Fitting a minibinder to a bacterial DUF5615 protein

The surface covered by this binder ran from one helical patch, across exposed strands and loops, to a second helical patch. It belonged to a bacterial DUF5615 domain-containing protein, and it mixed aromatic and aliphatic side chains with charged residues and accessible backbone.

Target sequence: MSRPRFLSDHDLNEHIVTGVMRLEPSLEWQRVRDVGLSERSDAEVLAYATEHGYLVVSHDVNTMPRAAYDRMRSGEKISGLFMVKQRAPVGPVIASLLLIWSASEAEEWENQVGFLPLD

Starting minibinder, 63 residues: VNLPTYKFKYTEEEIKKTALDLALDFAEDNGITDVDDIAFIYEIYLKNQWGRLKLEIRQALKQ

Predicted complex (target, then binder):
Amino acid sequence: MSRPRFLSDHDLNEHIVTGVMRLEPSLEWQRVRDVGLSERSDAEVLAYATEHGYLVVSHDVNTMPRAAYDRMRSGEKISGLFMVKQRAPVGPVIASLLLIWSASEAEEWENQVGFLPLD
Amino acid sequence: VNLPTYKFKYTEEEIKKTALDLALDFAEDNGITDVDDIAFIYEIYLKNQWGRLKLEIRQALKQ
Repeated sequence: MSRPRFLSDHDLNEHIVTGVMRLEPSLEWQRVRDVGLSERSDAEVLAYATEHGYLVVSHDVNTMPRAAYDRMRSGEKISGLFMVKQRAPVGPVIASLLLIWSASEAEEWENQVGFLPLD
Repeated sequence: VNLPTYKFKYTEEEIKKTALDLALDFAEDNGITDVDDIAFIYEIYLKNQWGRLKLEIRQALKQ
């Protein structure tokens, strides 16, 4: 049972990441570039995230959910995938991530795919 | 706890419809037509829709 931890790909709007971390400094957020995954496939990002207990947050609304589906269909797990459309309002996305962090545990999101904001 | 006065953003029908729409959109984008595969995709999105309702309930209980 653990506090949610987040991993973002290169494409995620940095205002989301910095906004979340500014409002909740104890929240753990990693970027793929900071863990050596800058040029890895979506499948490799998901495998890493699952191994280390990260919820993935991505703007890649087409290829990332396909990689998640392929992984789960093969009998593997994902820790959770949240997609953010490029035009999603930043404030509501930040609020959704903070709510997930404060009101849930990381394991609750296993094998789930969804969009942010939660509204 | 005053759950009856809290208005949730989603009804059960809306939760299921959203999950189905997401699953059908995904299936269309990926050329998936097998009914059992679409049902599998639906369950993935549906579980998430229920997970977000759980968060709303927890917030209502804190009030």

All structures and binding effects described here came from computation, with none measured in the lab.

In the starting model, the binder's first helix lay against target Pro65, Arg66, Tyr69 and Phe115. Its second helix stretched from target Arg73, past Val113 and Trp109, to Leu99, while a loop near its N terminus reached target Asp119. Each step below edited the working design, meaning the best design up to that point.

1. Asn48 to Ser. The variant was predicted to bind far less tightly than the starting design. On the binder's second helix, Asn48 had hydrogen bonded to target Gln112 and rested against both Gln112 and Val113. Serine made only a hydrogen bond to the Val113 backbone, and binder Ile44 and Arg52 also lost contacts. The shorter side chain probably left the middle of the interface underfilled, and Asn48 stayed.

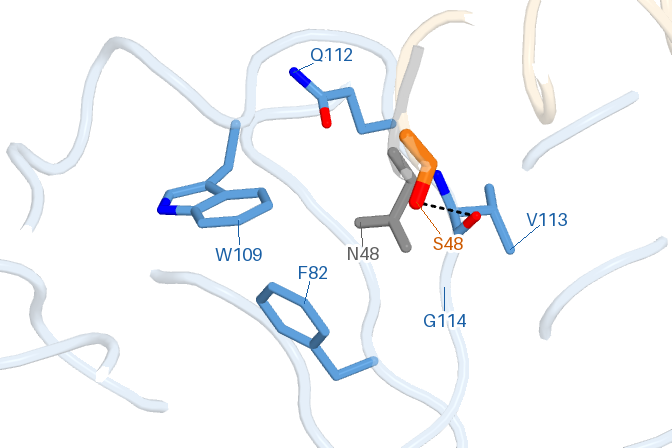
Asn48 to Ser, with the old side chain in gray, the new one in orange and target residues, including Gln112 and Val113, in blue. The close-ups each come from a single predicted structure, whose polar contacts are dashed; the text goes by what most predictions agree on, which may be fewer bonds.

2. Tyr10 to Ile. Predicted affinity stayed about level. In the binder's N-terminal loop, the tyrosine had leaned on target Asp119 and hydrogen bonded to the backbone of Leu118 and Asp119. Isoleucine made no lasting contact, which suggested that those interactions contributed little. The working design kept Tyr10.

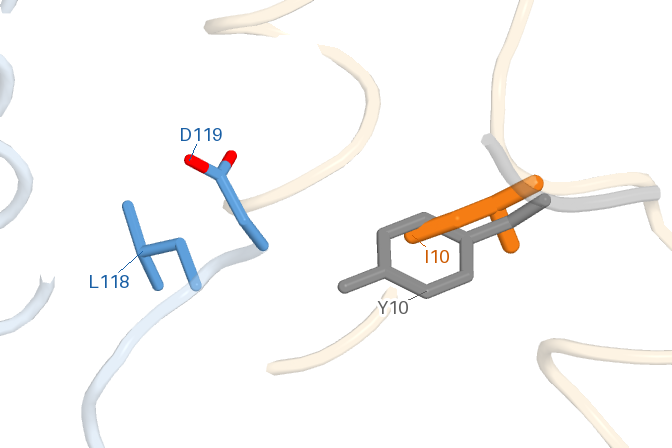
Tyr10 to Ile, with target Leu118 and Asp119.

3. Leu55 to Ser. This edit made modelled binding far weaker and was dropped. Late in the second helix, Leu55 had nestled among target Leu99, Ile100, Ala103, Ser104 and Trp109. The serine variant could not be placed reliably, so its contacts were unknown, but a small polar group would be a poor cover for this largely hydrophobic patch.

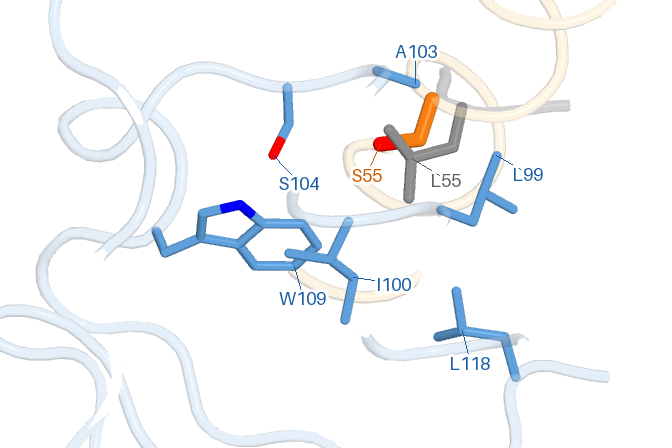
Leu55 to Ser, with target Leu99, Ile100, Ala103 and Trp109.

4. Ile41 to Ala. The complex was predicted to hold together more tightly than that of the working design. Both side chains touched target Tyr69 from the second helix, but with alanine the backbone of binder Asp37 gained a hydrogen bond to that tyrosine. Less bulk may have let the ring settle against the helix. Ala41 was carried forward.

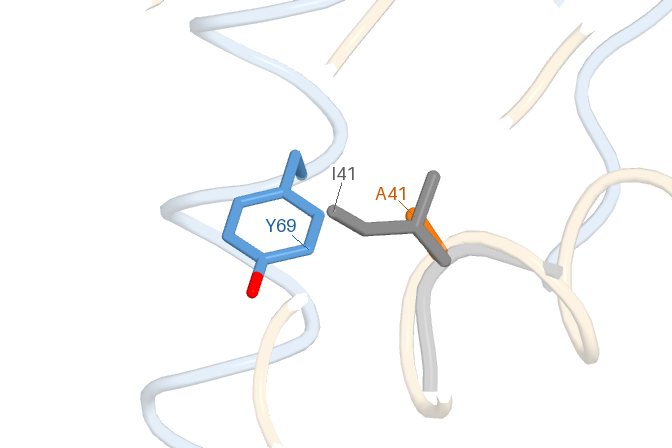
Ile41 to Ala, with target Tyr69.

5. Asp36 to Leu and Ile44 to Leu. Computed affinity fell sharply, and neither second-helix edit was kept. Asp36 had only grazed target Arg73, whereas Ile44 had sat against Met72, Gln112 and Val113. No dependable bound arrangement emerged. Leucine's different branching may have fitted badly at position 44, or losing the charge at 36 may have hurt; the pair could not be separated.

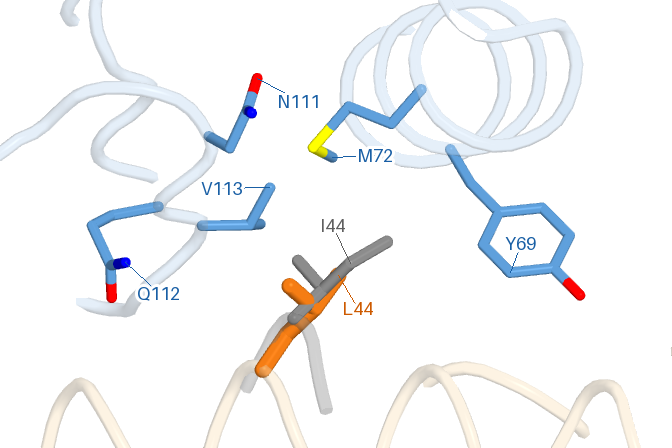
Ile44 to Leu, with target Met72, Gln112 and Val113.

6. Pro4 to Lys. The edit made no real difference to predicted binding and was set aside. Neither residue held on to the target from this loop position. Elsewhere, binder Tyr10 gained a hydrogen bond to the backbone of target Leu118, and binder Asn48 lost its bond to target Gln112.

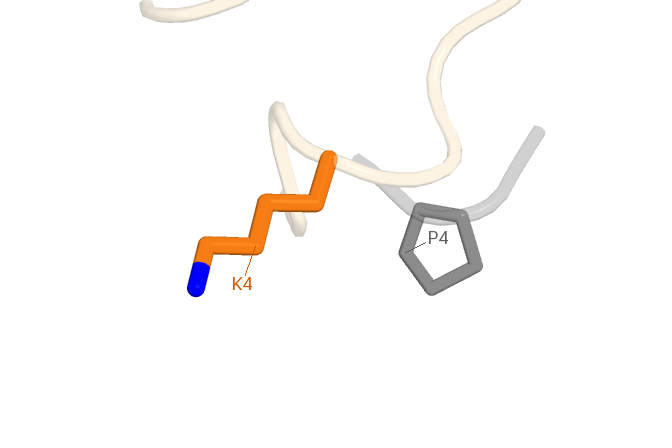
Pro4 to Lys, with the old binder laid onto the new pose and no target residue near enough to draw.

7. Phe40 to Leu and Asn48 to Val. This variant was expected to bind far less tightly than the working design, and it was discarded. On the second helix, Phe40 had covered target Tyr69, Met72 and Arg73, while Asn48 had lain along Gln112 to Gly114 and hydrogen bonded to Gln112. The edits removed a broad ring and a polar amide together. With no trustworthy model of the new complex, either loss could have been responsible.

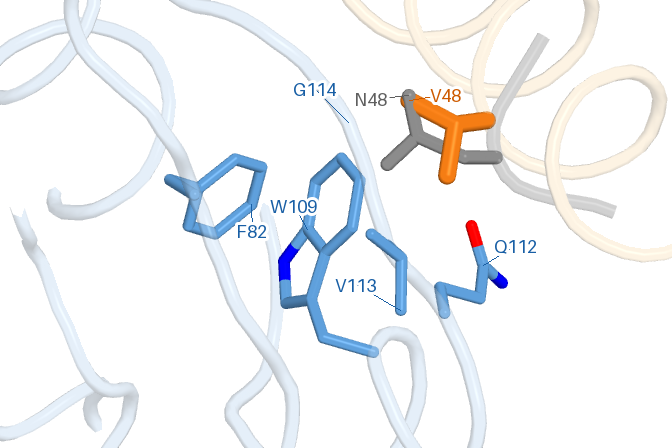
Asn48 to Val, with target Gln112, Val113 and Gly114.

8. Arg52 to Leu. Predicted affinity rose. From the second helix, arginine had touched target Leu118 and hydrogen bonded to the backbone of Phe115 and Leu118. Leucine gave up those bonds and settled against both Trp109 and Leu118. Hydrophobic contact seemed to be worth more here than bonds from a charged group, which is costly to take out of water. Although binder Asn48 lost touch with target Gly114, and binder Leu55 with target Ile100, Leu52 entered the working design.

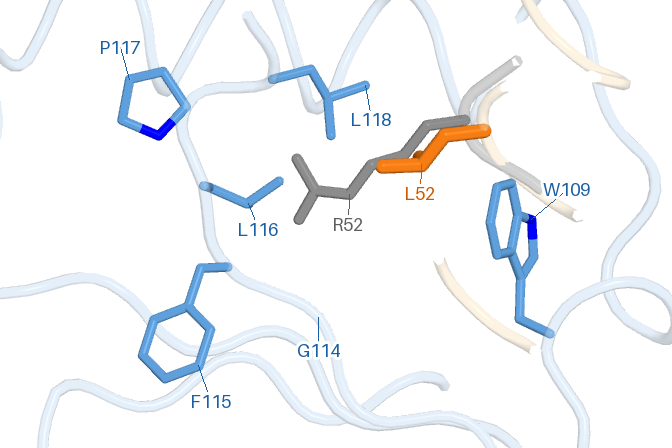
Arg52 to Leu, with target Trp109, Phe115 and Leu118.

9. Tyr6 to Val and Gly51 to Ser. Together these left modelled binding about the same. Loop position 6 had no stable contact before or after. On the second helix, Gly51 had just brushed target Trp109, whereas serine pressed against it and hydrogen bonded to Gln112 and the Glu108 backbone. The backbone of binder Asn30 also gained a bond to target Arg66. The contacts did not explain the lack of a gain, and neither edit was kept.

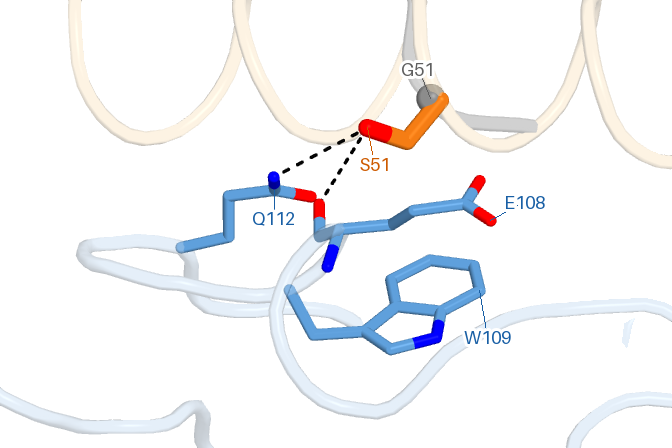
Gly51 to Ser, with target Glu108, Trp109 and Gln112.

10. Lys9 to Arg and Phe40 to Glu. The computed complex was less tight than that of the working design, so both were dropped. In the loop, arginine reproduced lysine's contacts with target Asp119. Glu40 formed a salt bridge with target Arg73 but gave up the ring's contacts with Tyr69 and Met72. That lost packing was the likelier cause, although neither edit was tested alone.

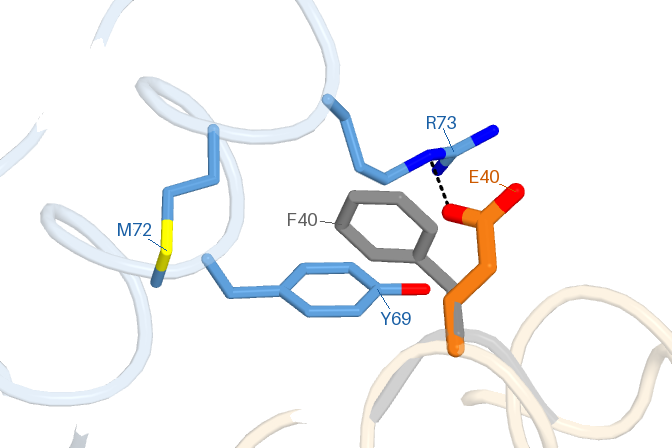
Phe40 to Glu, with target Tyr69, Met72 and Arg73.

11. Tyr45 to Asn and Leu55 to Ser. Expected affinity fell steeply, and the pair was rejected. On the second helix, Tyr45 had rested on target Val113, and Leu55 on Leu99, Ala103 and Trp109. The variant had no reliable placement. Since Ser55 alone had been very damaging in step 3, this result said little about position 45.

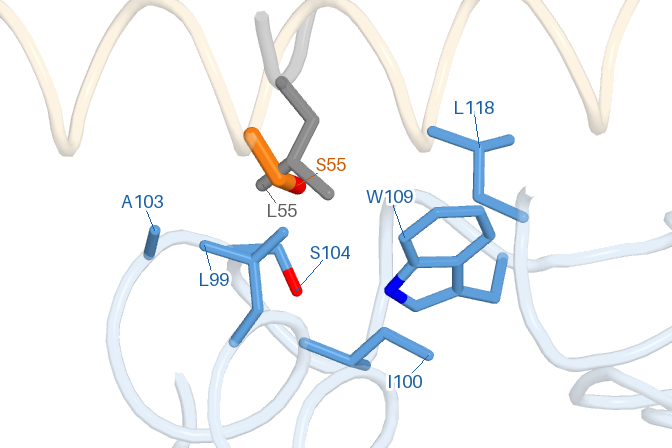
Leu55 to Ser, with target Leu99, Ala103 and Trp109.

12. Pro4 to Lys and Leu52 to Tyr. These edits made predicted binding stronger, and both were carried forward. Tyr52 kept leucine's contacts with target Trp109 and Leu118, reached Phe82 and hydrogen bonded to the Phe115 backbone, combining a hydrophobic surface with a polar tip. Binder Asn48 regained target Gly114 but lost its bond to Gln112. Lys4 made no lasting contact and had been neutral in step 6, so the tyrosine probably supplied the gain.

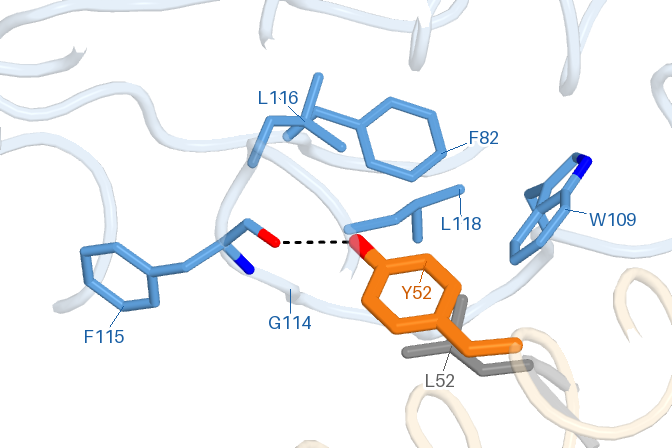
Leu52 to Tyr, with target Phe82, Trp109, Phe115 and Leu118.

13. Ala41 to Ile. The variant was predicted to bind about as tightly as the working design. Isoleucine still touched target Tyr69, while the backbone of binder Asp37 lost its bond to that residue. This undid the contact change of step 4 without a matching penalty, so alanine's advantage may have depended on the rest of the interface. Ala41 stayed.

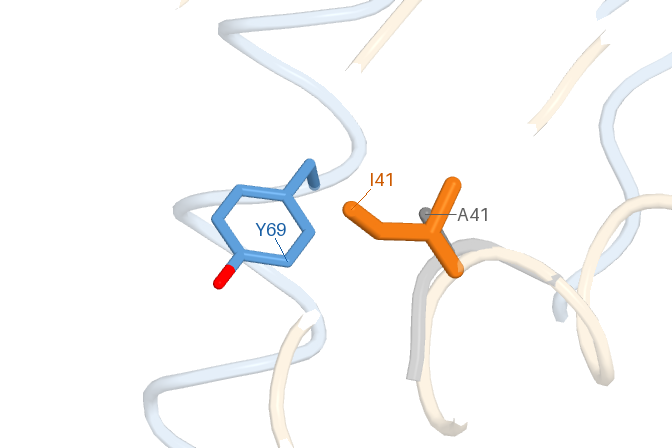
Ala41 to Ile, with target Tyr69.

14. Lys47 to Phe. Computed affinity held roughly steady. On the second helix, lysine had lain against target Gln112 and hydrogen bonded to the Glu110 backbone. Phenylalanine kept only the Gln112 contact, suggesting that the bond was dispensable or that the ring made up for it. The edit was not adopted.

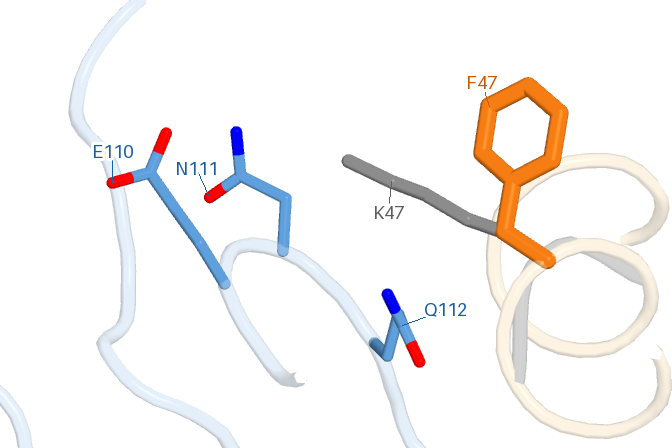
Lys47 to Phe, with target Glu110, Asn111 and Gln112.

15. Asn30 to Glu. This made predicted binding essentially no different. Both residues reached from the first helix to lie against target Arg66, with glutamate turning a hydrogen bond into a salt bridge. Water competes well for charged groups at a surface, which may be why the pairing brought no benefit. Asn30 was retained.

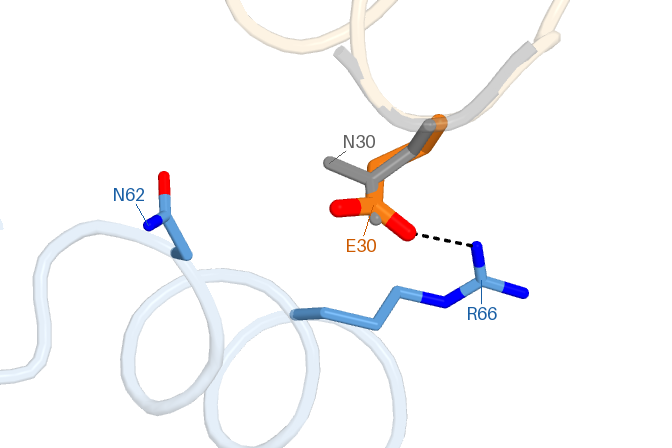
Asn30 to Glu, with target Asn62 and Arg66.

16. Phe40 to Asp and Leu55 to Trp. The variant was computed to bind far less tightly than the working design and went no further. Phe40 had covered target Tyr69, Met72 and Arg73, and Leu55 had fitted against Ile100, Ala103 and Trp109. The new complex was too uncertain to read. Aspartate may have left one patch bare, tryptophan may have crowded the other, or both.

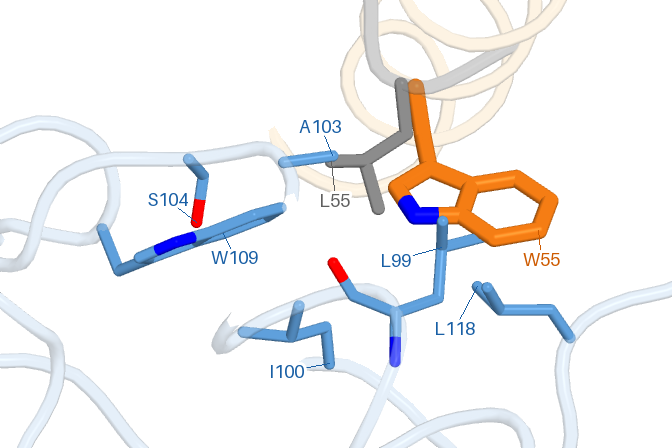
Leu55 to Trp, with the variant laid onto the earlier design's pose beside target Ile100, Ala103 and Trp109.

17. Leu55 to Lys. Predicted affinity fell a long way. Lysine still touched target Trp109, reached Ser104 and formed a salt bridge with Glu108, but it lost leucine's contacts with Ile100 and Ala103. Binder Tyr52 also lost target Phe82 and its bond to Phe115, while binder Asn48 traded its Gly114 contact for a bond to Gln112. The charge pair apparently could not repay the lost packing, and Leu55 stayed.

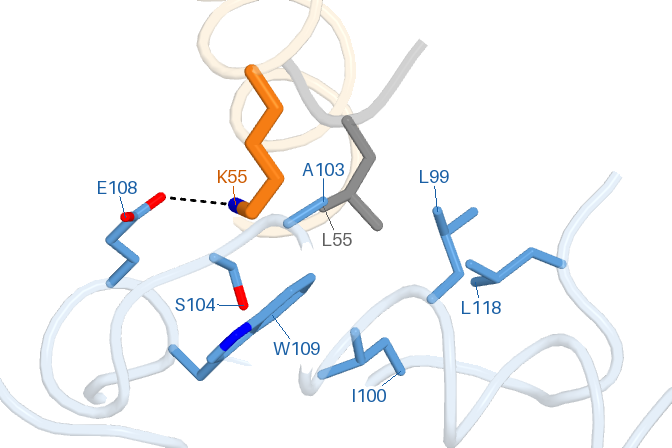
Leu55 to Lys, with target Ile100, Ala103, Ser104, Glu108 and Trp109.

18. Arg58 to Lys. The swap left modelled binding about where it was. Near the end of the second helix, both residues formed a salt bridge with target Glu108 and a hydrogen bond to the Ala103 backbone. Either long, positive side chain seemed to serve, and the working design kept arginine.

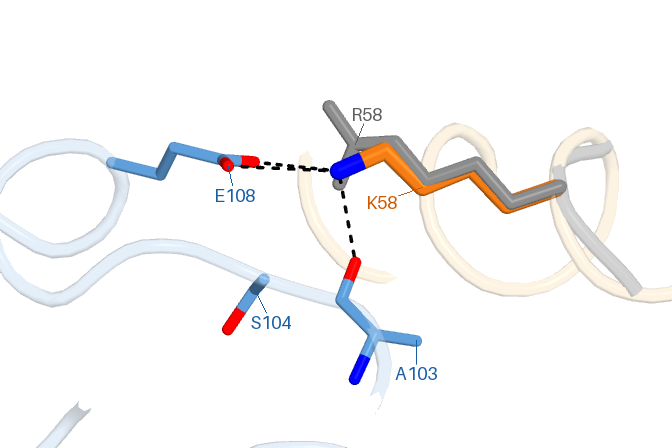
Arg58 to Lys, with target Ala103, Ser104 and Glu108.

19. Lys9 to Tyr. The predicted complex was about as tight as that of the working design. Tyrosine leaned on target Asp119 as lysine had, while binder Tyr10 stopped packing against that residue. The loop again appeared tolerant of change, and the edit was not kept.

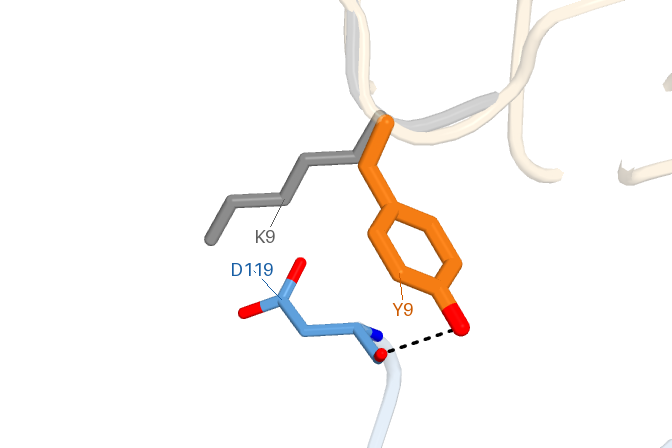
Lys9 to Tyr, with target Asp119.

The best design overall was the one from step 12, which differed from the start by Pro4 to Lys, Ile41 to Ala and Arg52 to Tyr. It was predicted to bind far better than the starting design, and its interface was modelled with confidence.

Final sequence: VNLKTYKFKYTEEEIKKTALDLALDFAEDNGITDVDDIAFAYEIYLKNQWGYLKLEIRQALKQ

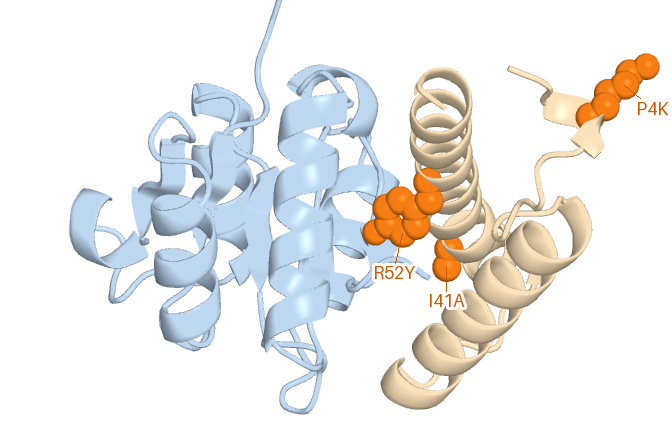
The whole final complex, with the target in pale blue, the binder in pale orange and the side chains that differ from the start as orange spheres.

For this target, the predictions favored an interface carried by the binder's second helix, with hydrophobic side chains around target Trp109. At binder position 52, leucine outdid arginine, and the best design had tyrosine, which both packed against target Phe82, Trp109 and Leu118 and bonded to the Phe115 backbone. Position 55 favored leucine strongly over serine or lysine, and position 48 favored asparagine over the shorter serine against target Gln112 and Val113.

The predictions also supported keeping binder Phe40 over target Tyr69 and Met72, keeping binder Ile44, and avoiding tryptophan at 55, although that evidence came only from paired edits. Alanine at binder position 41 helped in one setting and was neutral in another. The N-terminal loop and positions 30, 47, 51 and 58 tolerated the edits tried. The main thing to avoid was trading hydrophobic packing for charge: the variants that gained a salt bridge at binder position 40 or 55 were both predicted to bind more weakly.